A nanobody against GTP pyrophosphokinase from Clostridium neonatale

A methionine near the start of the target chain lay against three phenylalanines of the starting nanobody. The target was GTP pyrophosphokinase from Clostridium neonatale, possibly a single domain of it, and the site was largely helical. All structures and binding outcomes here were computed, and none was measured.

Target sequence: MIIRAMNLVDIYFKDKKDKGGNPYTEHLIYVMQNVETTEEKVVALLHDIMEDTDITEKEISDFGIQKVYIDAVKILTKKSCESYDQYINRIIKSKNQLAINVKIVDLEHNMNLDRLKIITSKDMVRNHKYKQAYNKLLPLKKVL

Starting nanobody, numbered sequentially along its chain: EVQLVESGGGLVQAGGSLRLSCVASGIDISDNALAWYRQPPGNERDWVATIFFGFTFYADSVKGRFTVSRDNAKNTLYLQMNSLEPEDTATYYCWDFKRSIWGQGTLVTVSS

A model of the two together, with the target as the first chain:
């Protein structure tokens, strides 16, 4: 399953960059390496695929990714109509432990301001929002 | 104690080749994502290549010239560098994503 998820990462994220100019695959691989179970690693690799690419749920399923992982990825995908707080609250209310555990590590990586070459006031405001979300989610972490 | 130790650096003429090694101790790298970075003199570290299982990723500046590989039996990461150019002059570091640790680096100097 990890290999199938990596094939999707290789196809859809190969040339994408993060805000610091680093390859986006580094973010995905970091999150994957810092979660515990194989199931969490699959979700970690794919957690941004529906948000940052044009891939559909059907295409992910046709690639051999099981519904349990796709459901977690859908929960992790922010809807355009949601505020960030609404998005985080929806993850919490879902009680989906794969999504919760992956989001915690995702936020840990995103809060690392040392990744940015230049830190702006906008980056500081965004980091504060991430810290608030992290504090809501961290108590809900469970070892699977 | 967890350590990454790079070796194989040196002075080489442009167009030449070098193979760098990074030996890991205190960890098993078989399931880890590993990377090479380089720091040119007076500049920040730049990403070079990443390997995770059979998947490899390369910076545009090194595609087709550099090959990352690993030998799990020797717990070693490799970087084969071909068609070297003066701009490849840097200290090369290996990186383990899981432990977030760097090696000490190995200097590569490419003369024109």
């Amino acid at each position: 399953m990890i290999i199938r998820a990596m094939n999707l990462v290789d196809i859809y994220f190969k040339d994408k960059k993060d805000k610091g100019g680093n390859p986006y695959t580094e973010h995905l691989i970091y999150v994957m390496q810092n979660v515990e179970t194989t199931e969490e690693k699959v979700v970690a690799l794919l957690h941004d695929i529906m948000e940052d690419t044009d891939i559909t749920e059907k295409e992910i399923s046709d690639f051999g990714i099981q519904k349990v992982y796709i459901d977690a990825v859908k929960i992790l995908t922010k809807k355009s109509c949601e505020s960030y707080d609404q998005y985080i609250n929806r993850i919490i209310k879902s009680k989906n432990q794969l999504a919760i555990n992956v989001k915690i590590v995702d936020l840990e990586h995103n809060m690392n301001l040392d990744r940015l070459k230049i830190i702006t006031s906008k980056d500081m405001v965004r980091n504060h929002k991430y810290k608030q979300a992290y504090n809501k989610l961290l108590p809900l972490k469970k070892v699977l | 104690e967890v350590q990454l130790v790079e070796s194989g650096g040196g002075l080489v003429q442009a167009g030449g080749s070098l193979r760098l090694s990074c030996v890991a101790s205190g960890i098993d790298i078989s399931d880890n994502a590993l990377a090479w970075y380089r720091q040119p003199p007076g500049n920040e570290r730049d990403w070079v290549a990443t390997i995770f299982f059979g998947f490899t990723f390369y910076a545009d500046s090194v595609k087709g010239r550099f090959t990352v590989s690993r030998d799990n039996a020797k717990n070693t990461l490799y970087l084969q560098m071909n068609s070297l150019e003066p701009e490849d002059t840097a200290t090369y570091y290996c990186w383990d994503f899981k432990r977030s640790i760097w090696g000490q680096g190995t200097l590569v100097t490419v003369s024109s």

That methionine was target M6, and its neighbors were binder F52, F55 and F57 in CDR2. Each design swapped binder residues in the working design, the best so far, and was compared with it.

The first design was F52K+F55L. Binder F52 had rested on target I2, M6 and M32, and binder F55 on target I3, M6, N7 and D10. Predicted binding was sharply reduced, and no reliable pose emerged. A charge among greasy side chains was probably costly, though the loss of either ring could have mattered.

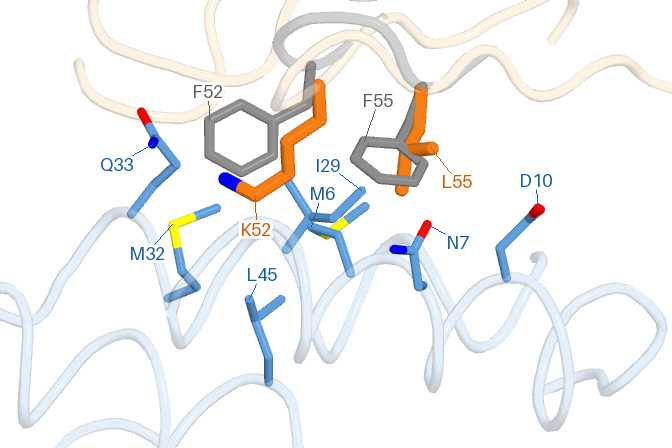
F52K+F55L laid onto the earlier pose near target M6, D10 and M32, with old side chains gray, new ones orange and target residues blue. Throughout, dashed lines are the polar contacts of just the one model drawn; the text follows the consensus of the predictions, so the two can differ.

Next came D31E+F55D. Binder D31, in CDR1, had made a backbone hydrogen bond to target Q33, while F55 covered target M6 and its neighbors. The pair was computed to be strongly unfavorable, leaving the complex uncertain. Aspartate at 55 would trade a broad nonpolar face for a negative charge near target D10, but this design could not separate the two swaps.

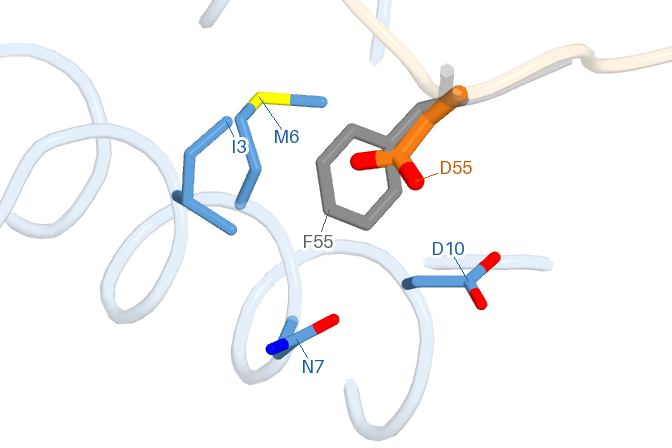
F55D laid onto the earlier pose beside target I3, M6, N7 and D10.

S100R changed a CDR3 serine that had only grazed target Y30. The swap was predicted to be helpful. Arginine packed against target Y30 and N34 and hydrogen bonded to both, its length apparently bridging a gap that serine could not. Elsewhere, binder D46 gained a salt bridge to target K117, and binder F57 reached target I29. S100R entered the working design.

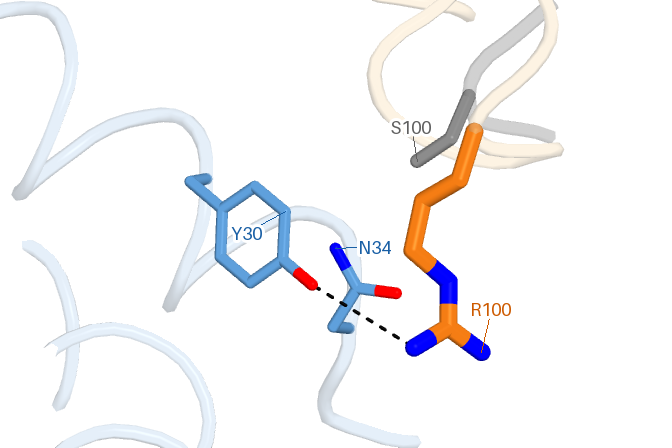
S100R with target Y30 and N34.

F97W altered a CDR3 ring that lay across target E26, I29, Y30 and Q33, with a backbone hydrogen bond to target N34. It was predicted to be highly deleterious, and the nanobody could not be placed with confidence. The double ring may have been too bulky for this space along the helix.

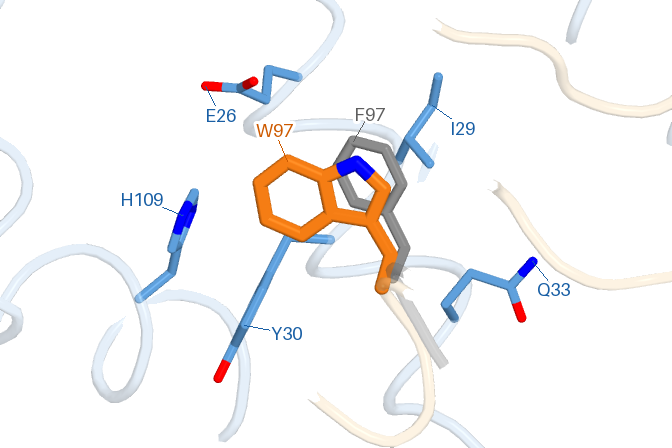
F97W among target E26, I29, Y30 and Q33.

F52W made the same substitution at the ring touching target I2, M6 and M32. Predicted binding was greatly reduced, again without a dependable pose. Tryptophan is aromatic and largely nonpolar, so its size or shape was the likelier problem.

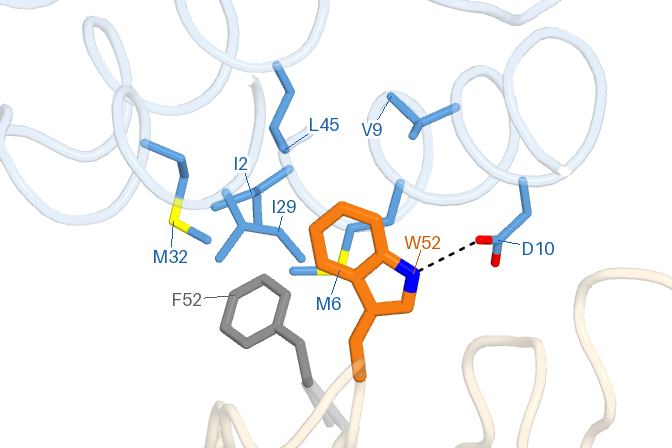
F52W near target I2, M6, I29 and M32.

F97V+K98N replaced both the ring spanning target E26 to Q33 and the adjacent lysine, which leaned on target Q33. Together they were predicted to be very harmful, and no convincing complex formed. Valine would cover much less of the helix than phenylalanine, although the asparagine might have shared the blame.

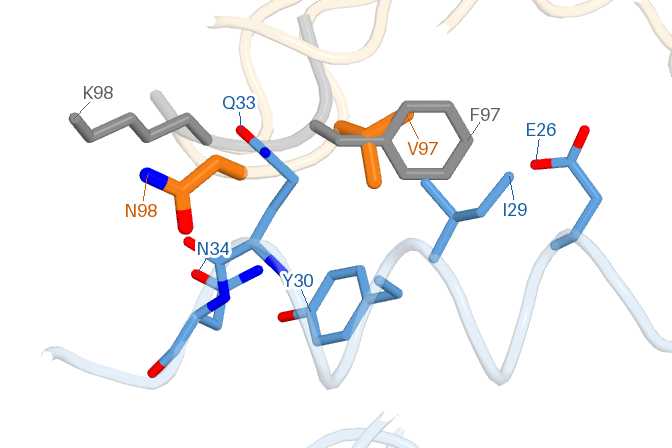
F97V+K98N laid onto the earlier pose beside target E26, I29, Y30, Q33 and N34.

K98S then shortened that lysine, whose only partner was target Q33. Predicted binding was essentially unchanged. Serine still touched Q33, suggesting that the contact needed neither length nor charge. Binder F57 picked up target D10, while binder D46 lost its salt bridge to target K117. The working design kept its lysine.

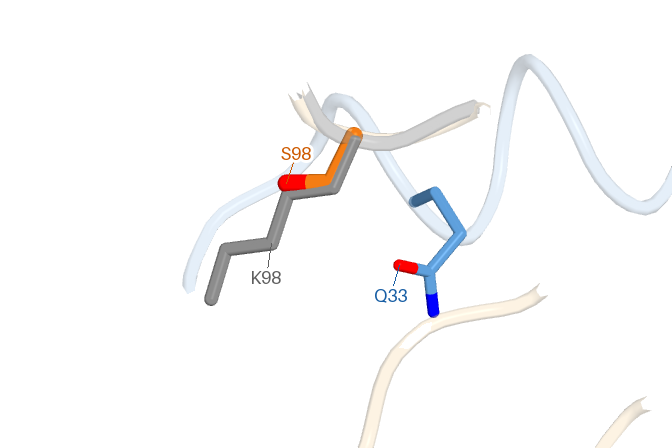
K98S beside target Q33.

F52Y+F97Y added a hydroxyl to two rings, one on target I2, M6 and M32, the other on target E26, I29, Y30 and Q33. The combination was computed to be favorable. Binder Y52 kept its contacts and added target I29, while Y97 preserved those of phenylalanine. Binder D60 gained a salt bridge to target K17, and binder F57 left target I29. Tyrosine plausibly retained the fit of each ring while offering a polar tip, but neither swap could be credited alone. Both were carried forward.

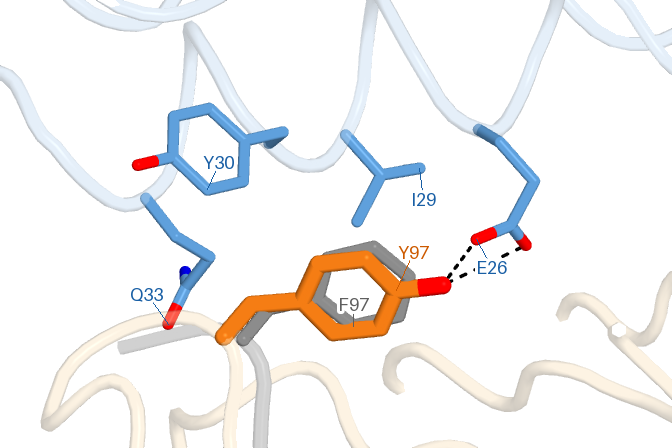
F97Y against target E26, I29, Y30 and Q33.

In A33L+F55E, the binder's alanine had packed against target Q33 and hydrogen bonded to it through the backbone, and F55 had covered target I3, M6, N7 and D10. The design was predicted to be severely deleterious and gave no trustworthy pose. Leucine could have crowded a close approach, glutamate could have been repelled by target D10, or both.

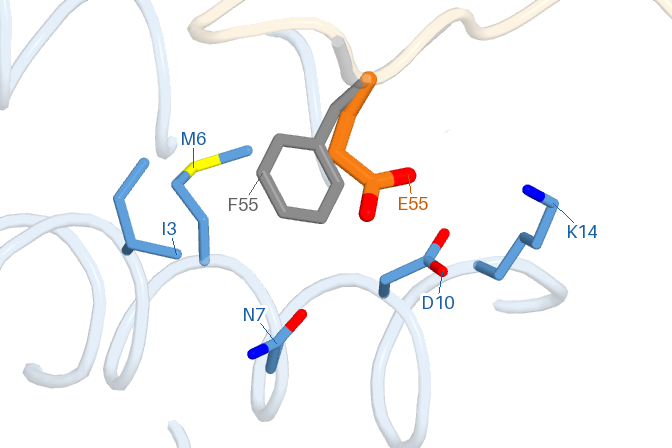
F55E laid onto the earlier pose near target I3, M6, N7 and D10.

F55K put a positive charge in place of the ring over target I3, M6, N7 and D10. Predicted binding fell steeply, and the pose became uncertain. Any attraction to target D10 apparently failed to make up for the lost nonpolar face.

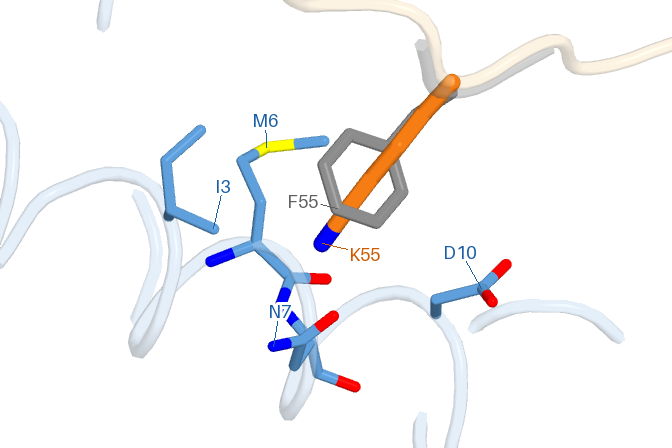
F55K laid onto the earlier pose by target I3, M6, N7 and D10.

F55Q offered those same four target residues an uncharged amide instead of the ring. It was computed to be very unfavorable, with no well-defined complex. Unwanted charge therefore could not explain every loss here, and the phenyl ring itself seemed to matter.

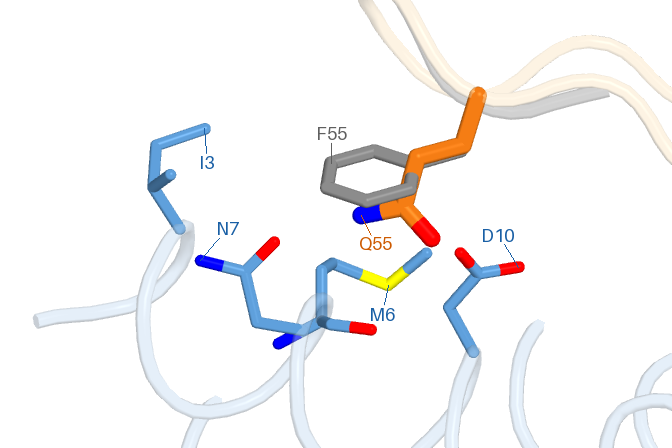
F55Q laid onto the earlier pose by target I3, M6, N7 and D10.

D31E, on its own, lengthened a residue that by now only brushed target Q33. The swap was predicted to be neutral and was not kept. Glutamate remained just as peripheral, which suggested that F55D had caused the loss in the earlier D31E+F55D design.

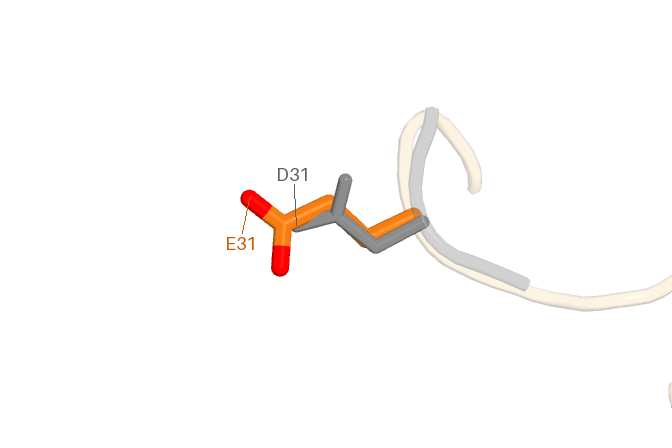
D31E, with no target residue near enough to be drawn.

K98S returned, now alongside the two tyrosines, with the lysine still resting on target Q33. This time it was predicted to be beneficial, and it joined the working design. Serine touched Q33 as before, so the contacts did not explain the gain. A swap's effect can evidently depend on the sequence around it.

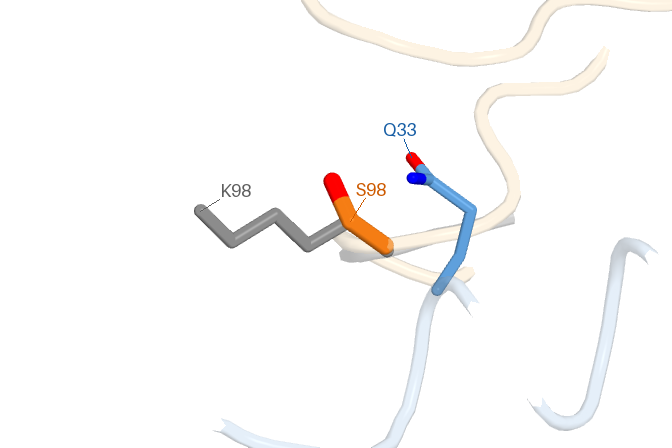
K98S next to target Q33.

Y97L replaced a tyrosine that packed on target E26, I29, Y30 and Q33, and at this stage hydrogen bonded to E26 and, through its backbone, to target N34. Predicted binding was heavily reduced, and no credible pose remained. Leucine lacks both the flat face and the hydroxyl. Taken with the tryptophan and valine designs, this pointed to a need for a single aromatic ring.

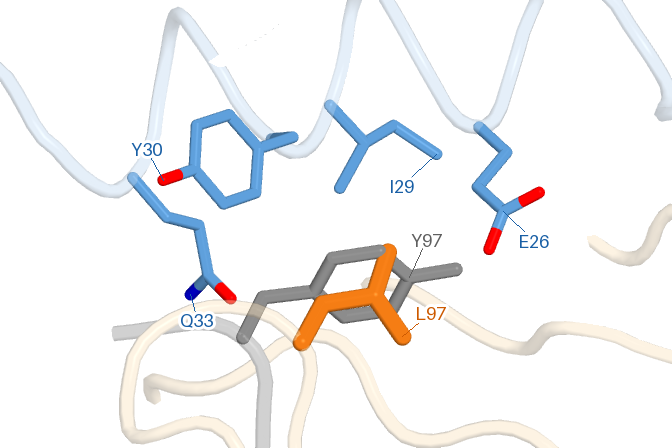
Y97L among target E26, I29, Y30 and Q33.

Y52R exchanged the ring on target I2, M6 and M32 for a long, charged side chain. It was predicted to be extremely harmful, leaving the binding mode unresolved. As with the earlier lysine, this nonpolar patch probably offered little to compensate for burying a charge.

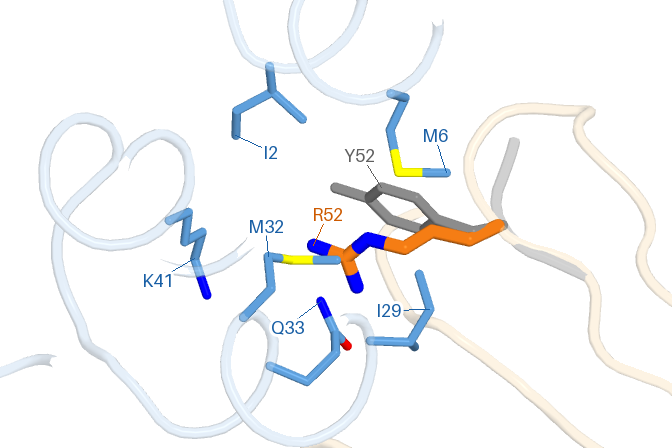
Y52R laid onto the earlier pose near target I2, M6, I29 and M32.

Y52F removed just the hydroxyl from that ring on target I2, M6 and M32, restoring the starting residue. It was computed to be strongly unfavorable. Phenylalanine held all three contacts and added target I29, but other interactions vanished: the backbone hydrogen bond from binder A33 to target Q33, the packing of binder W47 on target E26, and the hydrogen bond from binder R100 to target N34. The hydroxyl therefore mattered in this background, perhaps by setting how the whole nanobody sat, although it had no identified hydrogen bond to the target.

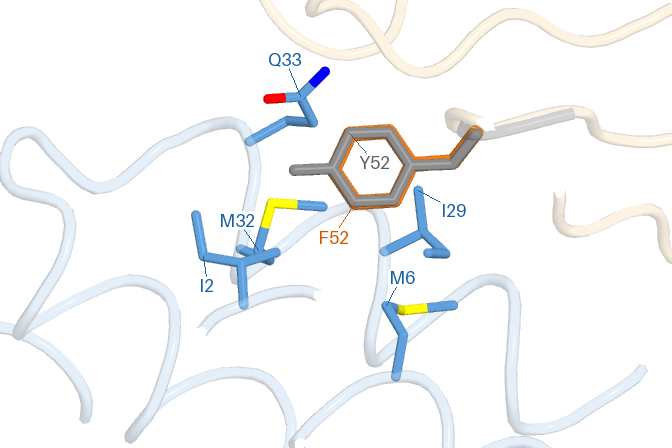
Y52F with target I2, M6, I29 and M32.

F55Y added a hydroxyl to the ring then lying on target M6, N7 and D10. Predicted binding was much reduced. Tyrosine stayed on M6 and hydrogen bonded to target N7 and the backbone of target I3, but no longer packed on N7 or D10. The new bonds may have come at the expense of a snug fit, consistent with every tested replacement disturbing something phenylalanine did well.

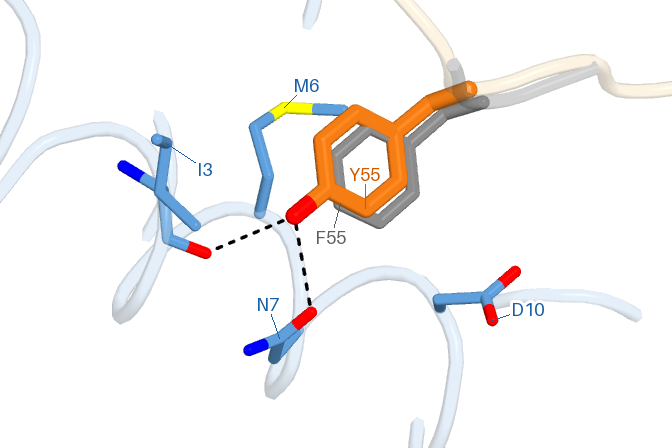
F55Y beside target I3, M6, N7 and D10.

The best design overall carried F52Y+F97Y+K98S+S100R. Its predicted binding was greatly improved over the start, though confidence in the modelled interface was only moderate.

Final sequence: EVQLVESGGGLVQAGGSLRLSCVASGIDISDNALAWYRQPPGNERDWVATIYFGFTFYADSVKGRFTVSRDNAKNTLYLQMNSLEPEDTATYYCWDYSRRIWGQGTLVTVSS

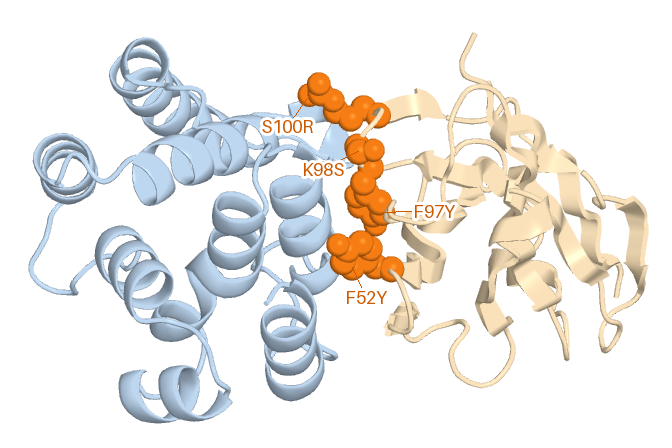
The final complex, with the target pale blue, the binder pale orange and side chains changed from the start shown as orange spheres.

For this target, the predictions favored single aromatic rings at three binder positions. Position 52 did best with tyrosine against target I2, M6 and M32, and position 55 with phenylalanine over target M6, N7 and D10. Position 97 accepted phenylalanine or tyrosine along target E26, I29, Y30 and Q33, with tyrosine able to hydrogen bond to E26. Beside these, the predictions favored arginine at 100, reaching target Y30 and N34, and serine at 98 once both tyrosines were present. Position 31 tolerated either acidic residue.

Binder F53, F57, Y37 and W47 also contributed contacts, as did salt bridges from binder D46, D60 and K63 to target K117, K17 and D15 respectively, but none of these positions was varied. The predictions argued against tryptophan or positive charge at 52, tryptophan or smaller aliphatic residues at 97, and charged or polar replacements at 55, even one that added hydrogen bonds.